# Residue replacements in a nanobody against an AIG2-like protein

The target is a bacterial gamma-glutamylcyclotransferase AIG2-like domain-containing protein.

Target sequence: MYHFGYGSNLSIDFVKKELIPNAKFVMNGYLPNFEVQFPFWSEKRQGGFSGIMEAPGELVHGALYEVTEQELLTLDNLEGVYKDLYKRETFLVLGEDGKFHPADLYRVIDPKGPFPPSRSYVEIMLTGARGLDLDPEYIKKIEEFYRQGQ

Starting nanobody, numbered sequentially along the chain: QVQLVESGGGSVQAGGSLRLSCAASGYISSFRTVGWFRQAPGKEREGVAALVIRYERTYYADSVKGRFTVSLDNAKNTVYLQMNSLKPEDTALYYCAAVKGSRINVLLPGSYDYWGQGTQVTVSA

This is the structural model for those sequences.
Amino acid sequence: MYHFGYGSNLSIDFVKKELIPNAKFVMNGYLPNFEVQFPFWSEKRQGGFSGIMEAPGELVHGALYEVTEQELLTLDNLEGVYKDLYKRETFLVLGEDGKFHPADLYRVIDPKGPFPPSRSYVEIMLTGARGLDLDPEYIKKIEEFYRQGQ
Amino acid sequence: QVQLVESGGGSVQAGGSLRLSCAASGYISSFRTVGWFRQAPGKEREGVAALVIRYERTYYADSVKGRFTVSLDNAKNTVYLQMNSLKPEDTALYYCAAVKGSRINVLLPGSYDYWGQGTQVTVSA
């Protein structure tokens, strides 16, 4: 089963070090008709964390990981699913193989703000995006999030 | 400008093997993805195989899966396409292509910015 990462989970190193040590990156992926915003406030990082919002015609770039059921349950806990912070949802994600893959992702349950992005969080996103060689124009959007952040 | 040059084409009997090489004038590892494409007379250029260099992830068209293998030799600055169990239907001009950024479908010609001149592969019955 697949997990789609679009925020801090763009960084393979972050995912392995902080979340699921045996994470298996598979390929880059794309979620149509959504965009990234920062609708979740983090007290720890004093800034906004990423979430996806419906945006017809837009495209979220990200990473597909092959994960076990146990690894998804671990991600549920870390994403605060049981505290009603993020919810796990299954979407069709377009892989760089040109095929749609059912993948689980985490979306903010009660979006607020949006808030100024947490710069330390966006640094994780930038490291991940560059490590995945995401489209340069998409990386520029993430760099703008950093400039707007705190 | 980085240039890509294919070599290793030629004529072979059905069931035979060939290995194509793709060399770059700069470092081949400066690209994210290297793809192999082919075009038979009167047909559209089609994706054959692709390699994402950093992760050594490979992709193959269904028509060649199990017969063709794409690989990288960093020391020789070269990407190879090993073609086994060749069929007359594999007869085509074969191209190497490369791109620096991520693209949606690595087997589509439109995903690639840099192209070689091609090398002919002819498989006789």

Every structure and binding outcome described here is computed, and none is measured.

## I to L at position 104

Binder I104, in CDR3, rests against target Y30 and L94. Scored against the target, the mutant shows a predicted gain in affinity.

Leucine keeps the contact with target Y30 and loses the one with L94, so the contacts do not explain the gain. Moving the side-chain branch away from the backbone may suit the loop better. This mutant becomes the parent.

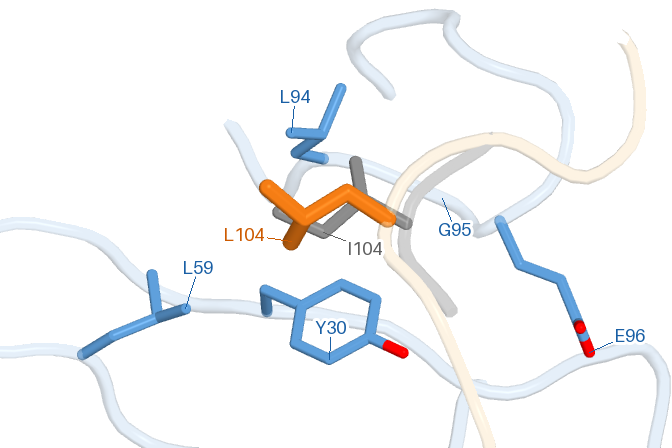
I to L at position 104, with the old side chain gray, the new one orange, and target residues including Y30 and L94 blue. Throughout, dashed lines are the polar contacts of just the one model drawn; some don't hold up in repeat predictions, and the text doesn't count them.

## R to S at position 103 and N to R at position 105

In CDR3, binder R103 forms a salt bridge with target D135 and a backbone hydrogen bond to target Y30. Binder N105 lies against target G98. Predicted affinity declines steeply from the parent.

Serine keeps the backbone bond and the new arginine still meets target G98, but the salt bridge disappears. Either that loss or the bulk at position 105 could be responsible. Neither replacement is kept.

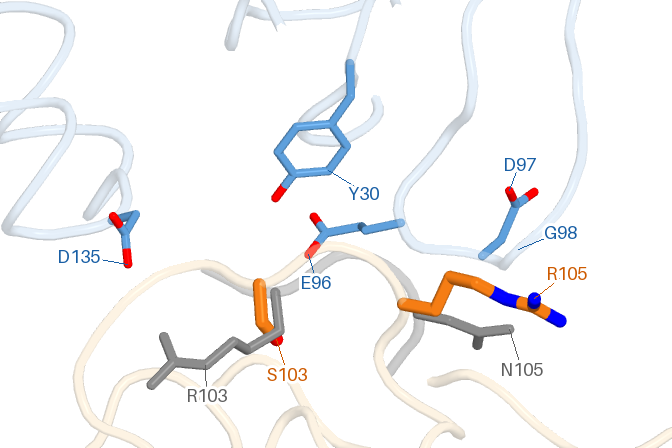
R to S at position 103 and N to R at position 105, with target Y30, G98 and D135.

## Y to H at position 55

Binder Y55, in CDR2, touches target I12 and F25 and hydrogen-bonds to the backbone of target G131. Calculations indicate that the replacement is roughly neutral toward complex formation.

Histidine retains only the contact with target F25, suggesting that tyrosine's other interactions add little. The parent stays.

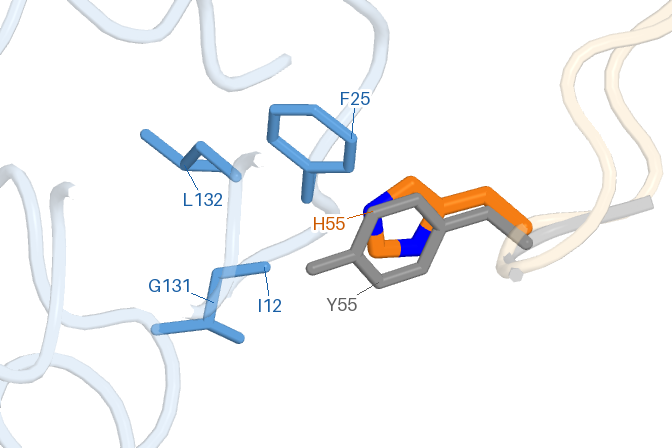
Y to H at position 55, with target I12, F25 and G131.

## Y to N at position 59 and K to D at position 100

Binder Y59, in CDR2, leans on target D97, while binder K100, in CDR3, only grazes target D133. With both replaced, computed affinity falls sharply.

The mutant has no reliably modelled complex. Aspartate may be repelled by target D133, or asparagine may poorly replace the aromatic surface, but the effects cannot be separated. Both are discarded.

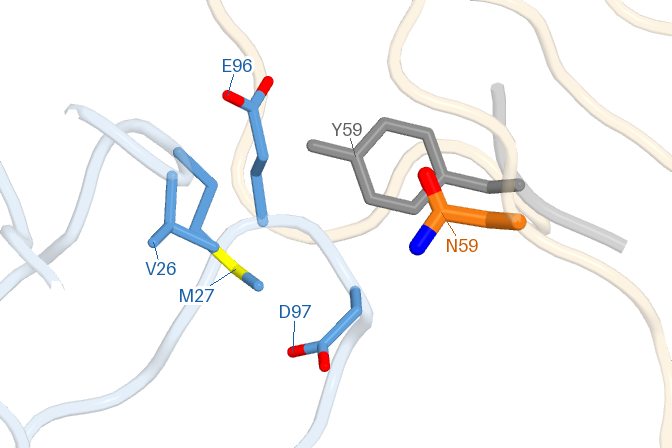
Y to N at position 59, with target E96 and D97.

## V to R at position 106

Binder V106, in CDR3, sits against target E96, and their backbones share a hydrogen bond. The replacement is predicted to be highly detrimental to binding.

No dependable binding arrangement emerges. Although arginine complements the nearby acids in charge, its long side chain probably fits badly where the backbones come so close. The parent keeps valine.

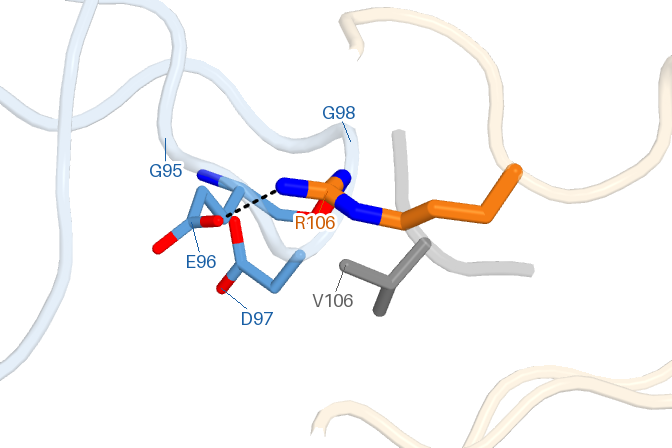
V to R at position 106, with target E96 and D97.

## R to G at position 57

Binder R57, in CDR2, hydrogen-bonds to the backbone of target F25 and V26 and rests on V26. Against the target, the mutant shows essentially no change in predicted affinity.

Glycine makes no stable contact. Binder Y55 also lets go of target I12 and G131 and gains a hydrogen bond to target E96. That shift may compensate, or the arginine may simply contribute little. The parent is unchanged.

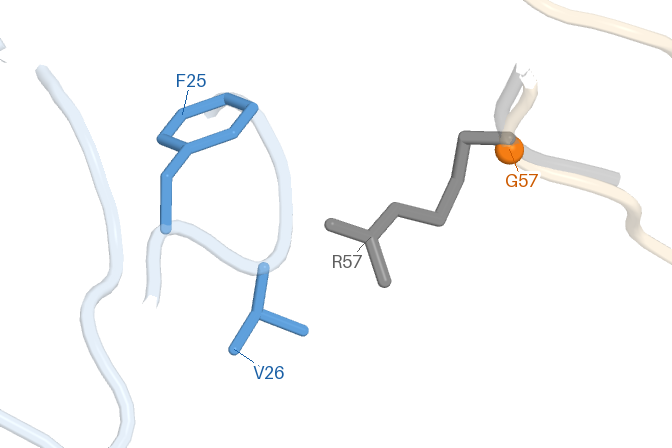
R to G at position 57, with target F25 and V26.

## R to K at position 32 and G to R at position 101

Binder R32, in CDR1, meets the target through a salt bridge with E96, a hydrogen bond to the L132 backbone and packing against D133. Binder G101, in CDR3, brushes target D133. Modelled affinity shows a large decline from the parent.

The mutant cannot be placed with confidence. Lysine preserves the charge but lacks arginine's reach and hydrogen-bonding geometry, while replacing glycine may strain CDR3. Either could matter, and neither is kept.

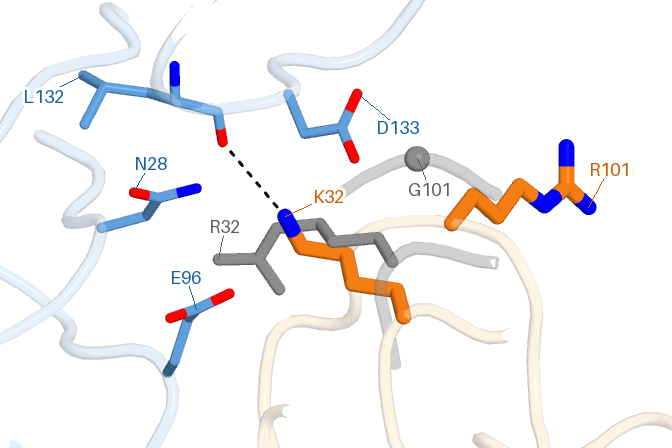
R to K at position 32 and G to R at position 101, with target E96, L132 and D133.

## Y to Q at position 55

The parent's Y55 contacts target I12, F25 and the G131 backbone. In the calculations, glutamine neither clearly favors nor disfavors complex formation.

Like histidine, it keeps only the contact with target F25, while binder Y59 gains a hydrogen bond to target E96. An aromatic ring appears unnecessary at position 55. The replacement is not carried forward.

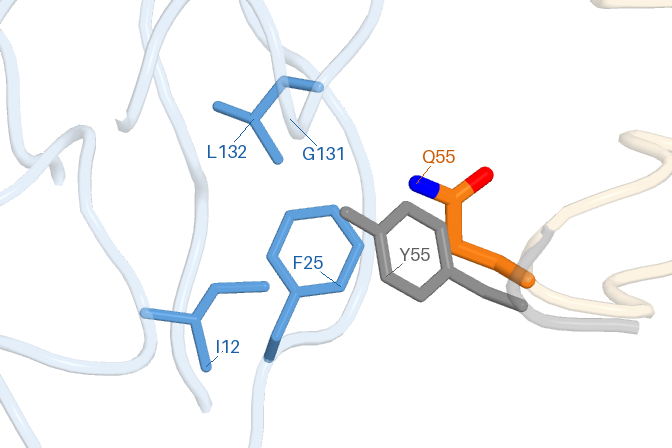
Y to Q at position 55, with target I12, F25 and G131.

## R to Q at position 32

Binder R32, which links target E96, L132 and D133, is now replaced alone. The binder's expected affinity drops steeply.

The predicted complex is too uncertain to assign contacts. Glutamine is shorter and uncharged, so it plausibly gives up the salt bridge without supplying anything in exchange. Arginine stays.

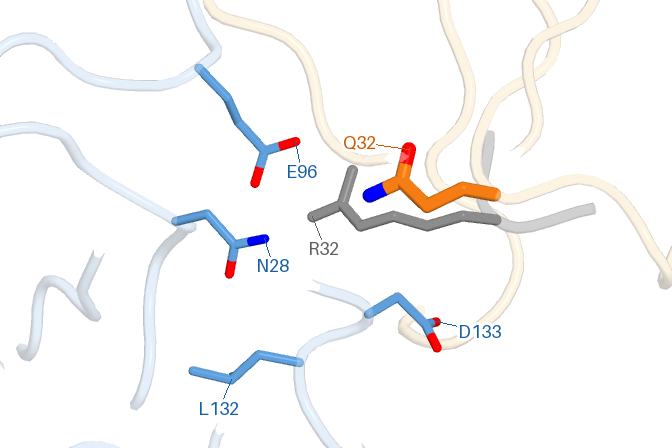
R to Q at position 32, with target E96, L132 and D133.

## R to H at position 32 and G to R at position 101

Binder R32 pairs with target E96 and contacts L132 and D133, the last of which binder G101 skims. Together, the replacements are predicted to harm binding severely.

Histidine hydrogen-bonds to target E96 and D133, and the new arginine reaches target P136. Binder S102 gains a hydrogen bond to target E96 but leaves target L134, and binder R103 loses its salt bridge with target D135. The new contacts apparently fail to offset the lost charge pairs. Both replacements are dropped.

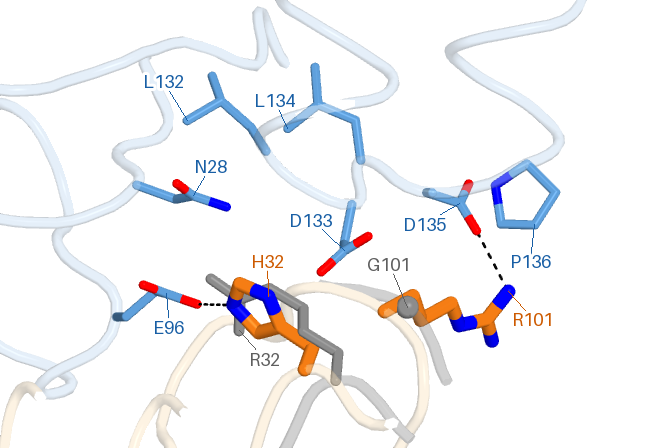
R to H at position 32 and G to R at position 101, with target E96, D133 and P136.

## R to A at position 32

This replacement trims binder R32, with its links to target E96, L132 and D133, to a methyl side chain. The mutant registers a loss in predicted affinity.

Alanine touches only target D133. Binder Y59 gains a bond to target E96 and binder L104 meets target L94, while binder R57 and V106 each lose some contact. The missing salt bridge likely contributes, though the contacts do not explain why alanine costs less than glutamine. The parent stands.

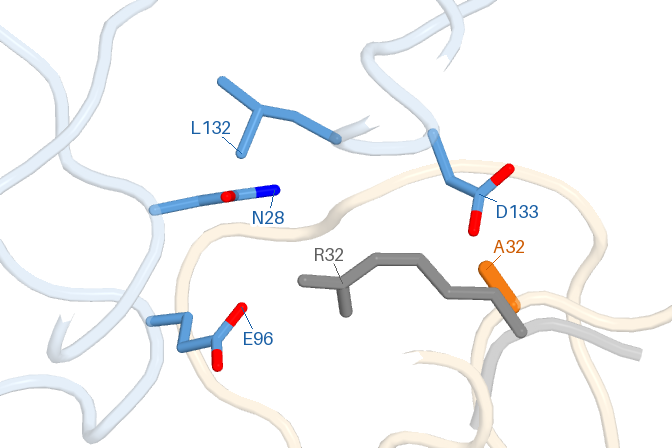
R to A at position 32, with target E96, L132 and D133.

## Y to R at position 55 and N to P at position 105

Binder Y55 contacts target I12, F25 and G131, while binder N105 touches only target G98. Predicted affinity improves over the parent.

Arginine keeps the target F25 contact and the G131 backbone bond. Proline nestles against target Y30, L94, E96 and G98. Binder S102 and L104 gain backbone hydrogen bonds to target D135 and Y30, respectively, although binder R32, R54 and R57 lose bonds to the target backbone.

Proline may stiffen CDR3 while covering a partly hydrophobic patch, but its contribution is not isolated. Both replacements join L104 in the new parent.

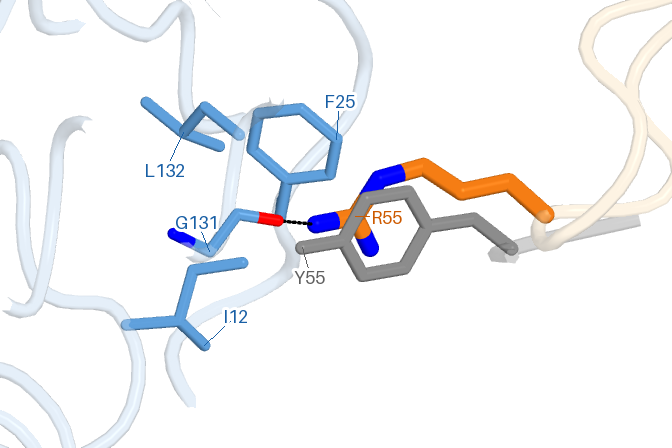
Y to R at position 55, with target I12, F25 and G131.

## R to Y at position 32 and G to Y at position 101

In this parent, R32 forms a salt bridge with target E96 and lies against D133. Binder G101 lightly skirts target D133 through P136. Calculations indicate that the pair is about neutral toward complex formation.

Binder Y32 hydrogen-bonds to target N28 and E96 and still touches D133, while binder Y101 covers target D135 and P136. CDR2 gains contacts, but binder S102 loses its bonds to target Y30 and D135. Gains and losses may balance, so the salt bridge seems replaceable in this setting. The parent is retained.

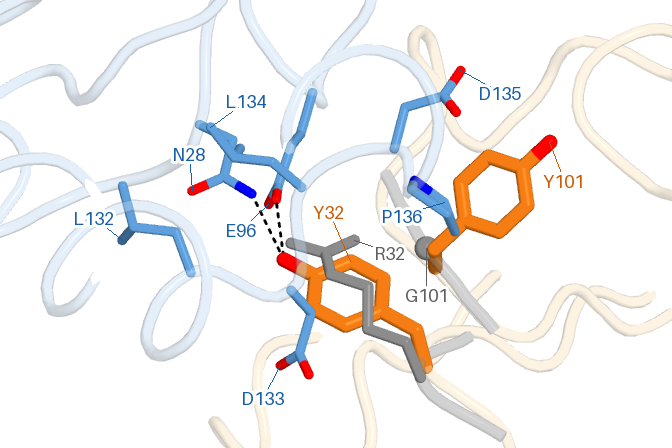
R to Y at position 32 and G to Y at position 101, with target N28, E96, D135 and P136.

## T to S at position 33 and G to Y at position 101

Binder T33, in CDR1, has no consistent target contact, and binder G101 only grazes target D133 through P136. With these replacements, modelled affinity falls.

Serine likewise makes no lasting contact, and tyrosine again lies on target D135 and P136. The contacts do not explain the decline; threonine may support the loop, or glycine's flexibility may matter. Neither replacement is adopted.

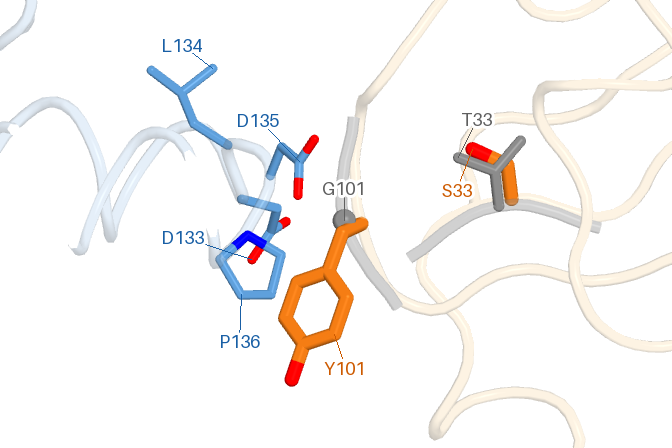
T to S at position 33 and G to Y at position 101, with target D133 through P136.

## R to I at position 32 and R to H at position 103

Binder R32 engages target E96 and D133, and binder R103 rests on target D135. Applied to the parent, the pair is predicted to be strongly detrimental to binding.

No trustworthy complex results. Removing positive charge at both sites plausibly weakens attraction to these acidic loops, though each replacement's share is unknown. Both arginines stay.

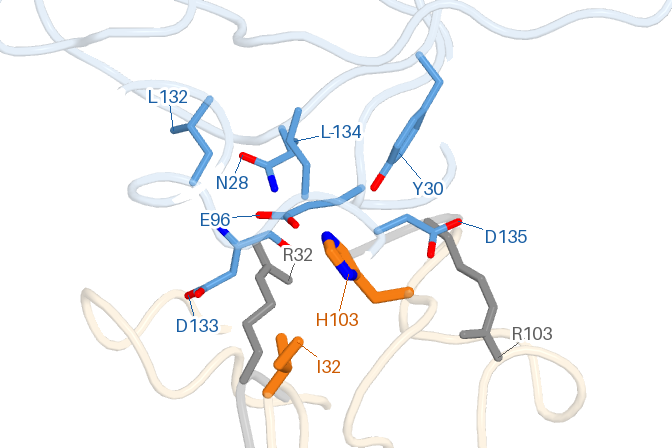
R to I at position 32 and R to H at position 103, with target E96, D133 and D135.

## S to Y at position 102

Binder S102, in CDR3, hydrogen-bonds to target N28 and Y30 and pairs its backbone with those of target D133 and D135. The mutant shows a large loss in computed affinity.

Its placement on the target is uncertain. A bulky ring probably cannot fit where the small serine makes these close bonds. Serine is retained.

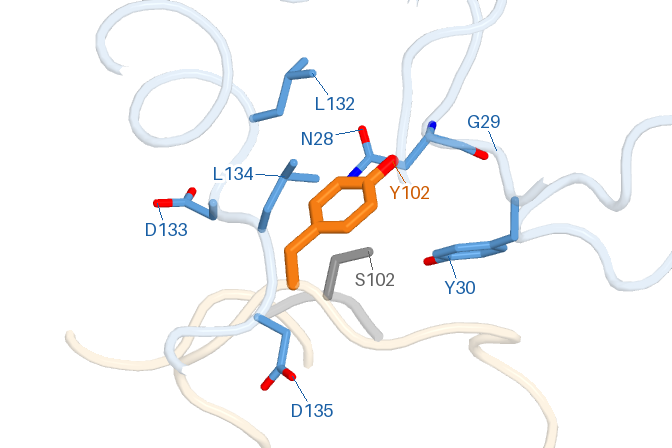
S to Y at position 102, laid onto the parent's pose, with target N28, Y30, D133 and D135.

## R to M at position 32 and S to T at position 102

Binder R32 contacts target E96 and D133, and binder S102 bonds to target N28, Y30, D133 and D135. Predicted affinity lies far below the parent's.

Again, no reliable arrangement is found. Methionine cannot form the salt bridge, and threonine's extra methyl group may crowd the serine site, but neither can be singled out. Both are discarded.

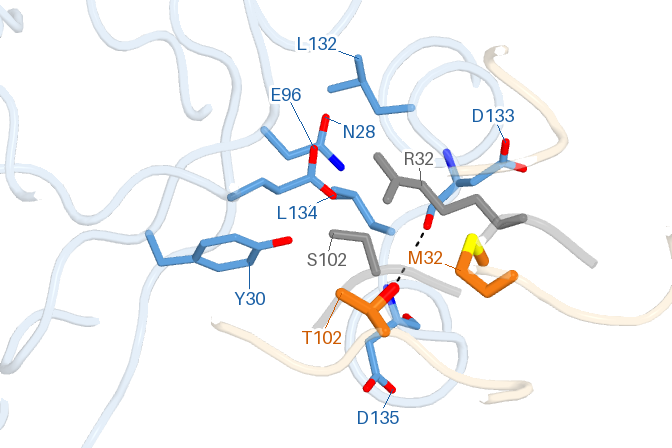
R to M at position 32 and S to T at position 102, with target N28, Y30, E96 and D133.

## The final design and what the target wants

The best design carries I to L at position 104, Y to R at position 55 and N to P at position 105. Its predicted binding is far better than the starting nanobody's, and its interface is modelled with confidence.

Final sequence: QVQLVESGGGSVQAGGSLRLSCAASGYISSFRTVGWFRQAPGKEREGVAALVIRRERTYYADSVKGRFTVSLDNAKNTVYLQMNSLKPEDTALYYCAAVKGSRLPVLLPGSYDYWGQGTQVTVSA

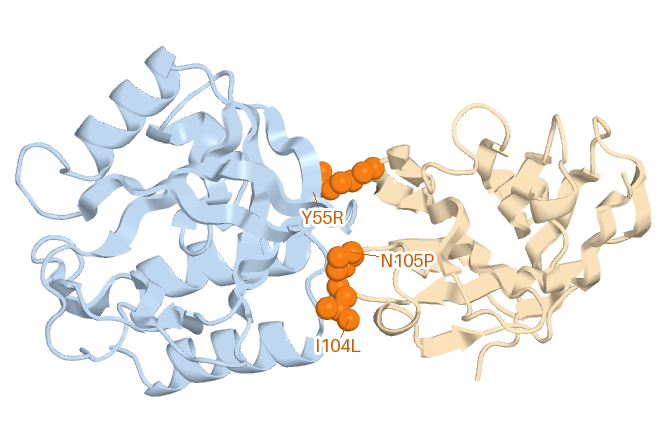
The final complex, with the target pale blue, the binder pale orange and side chains that differ from the start as orange spheres.

The predictions favor a CDR3 that lies close along the target, backbone to backbone. Binder position 102 suits a small serine that bonds to target N28 and Y30, and position 106 suits a compact valine beside target E96. Leucine is preferred to isoleucine at 104. Proline at 105, favored in combination with arginine at 55, covers the patch around target Y30 and L94.

They also favor positive side chains facing the acidic loops: binder R32 at target E96, binder R103 near target D135, and binder R54, which no mutant tests, at target D133. Tyrosine at 32, paired with tyrosine at 101, is the only alternative tried that matches arginine there. Binder positions 55 and 57 are more tolerant.

The predictions argue against bulky side chains at 102 or 106, and against removing R32 without replacing its interactions. Arginine at 101, aspartate at 100 and asparagine at 59 also merit caution, although each appears only alongside another replacement.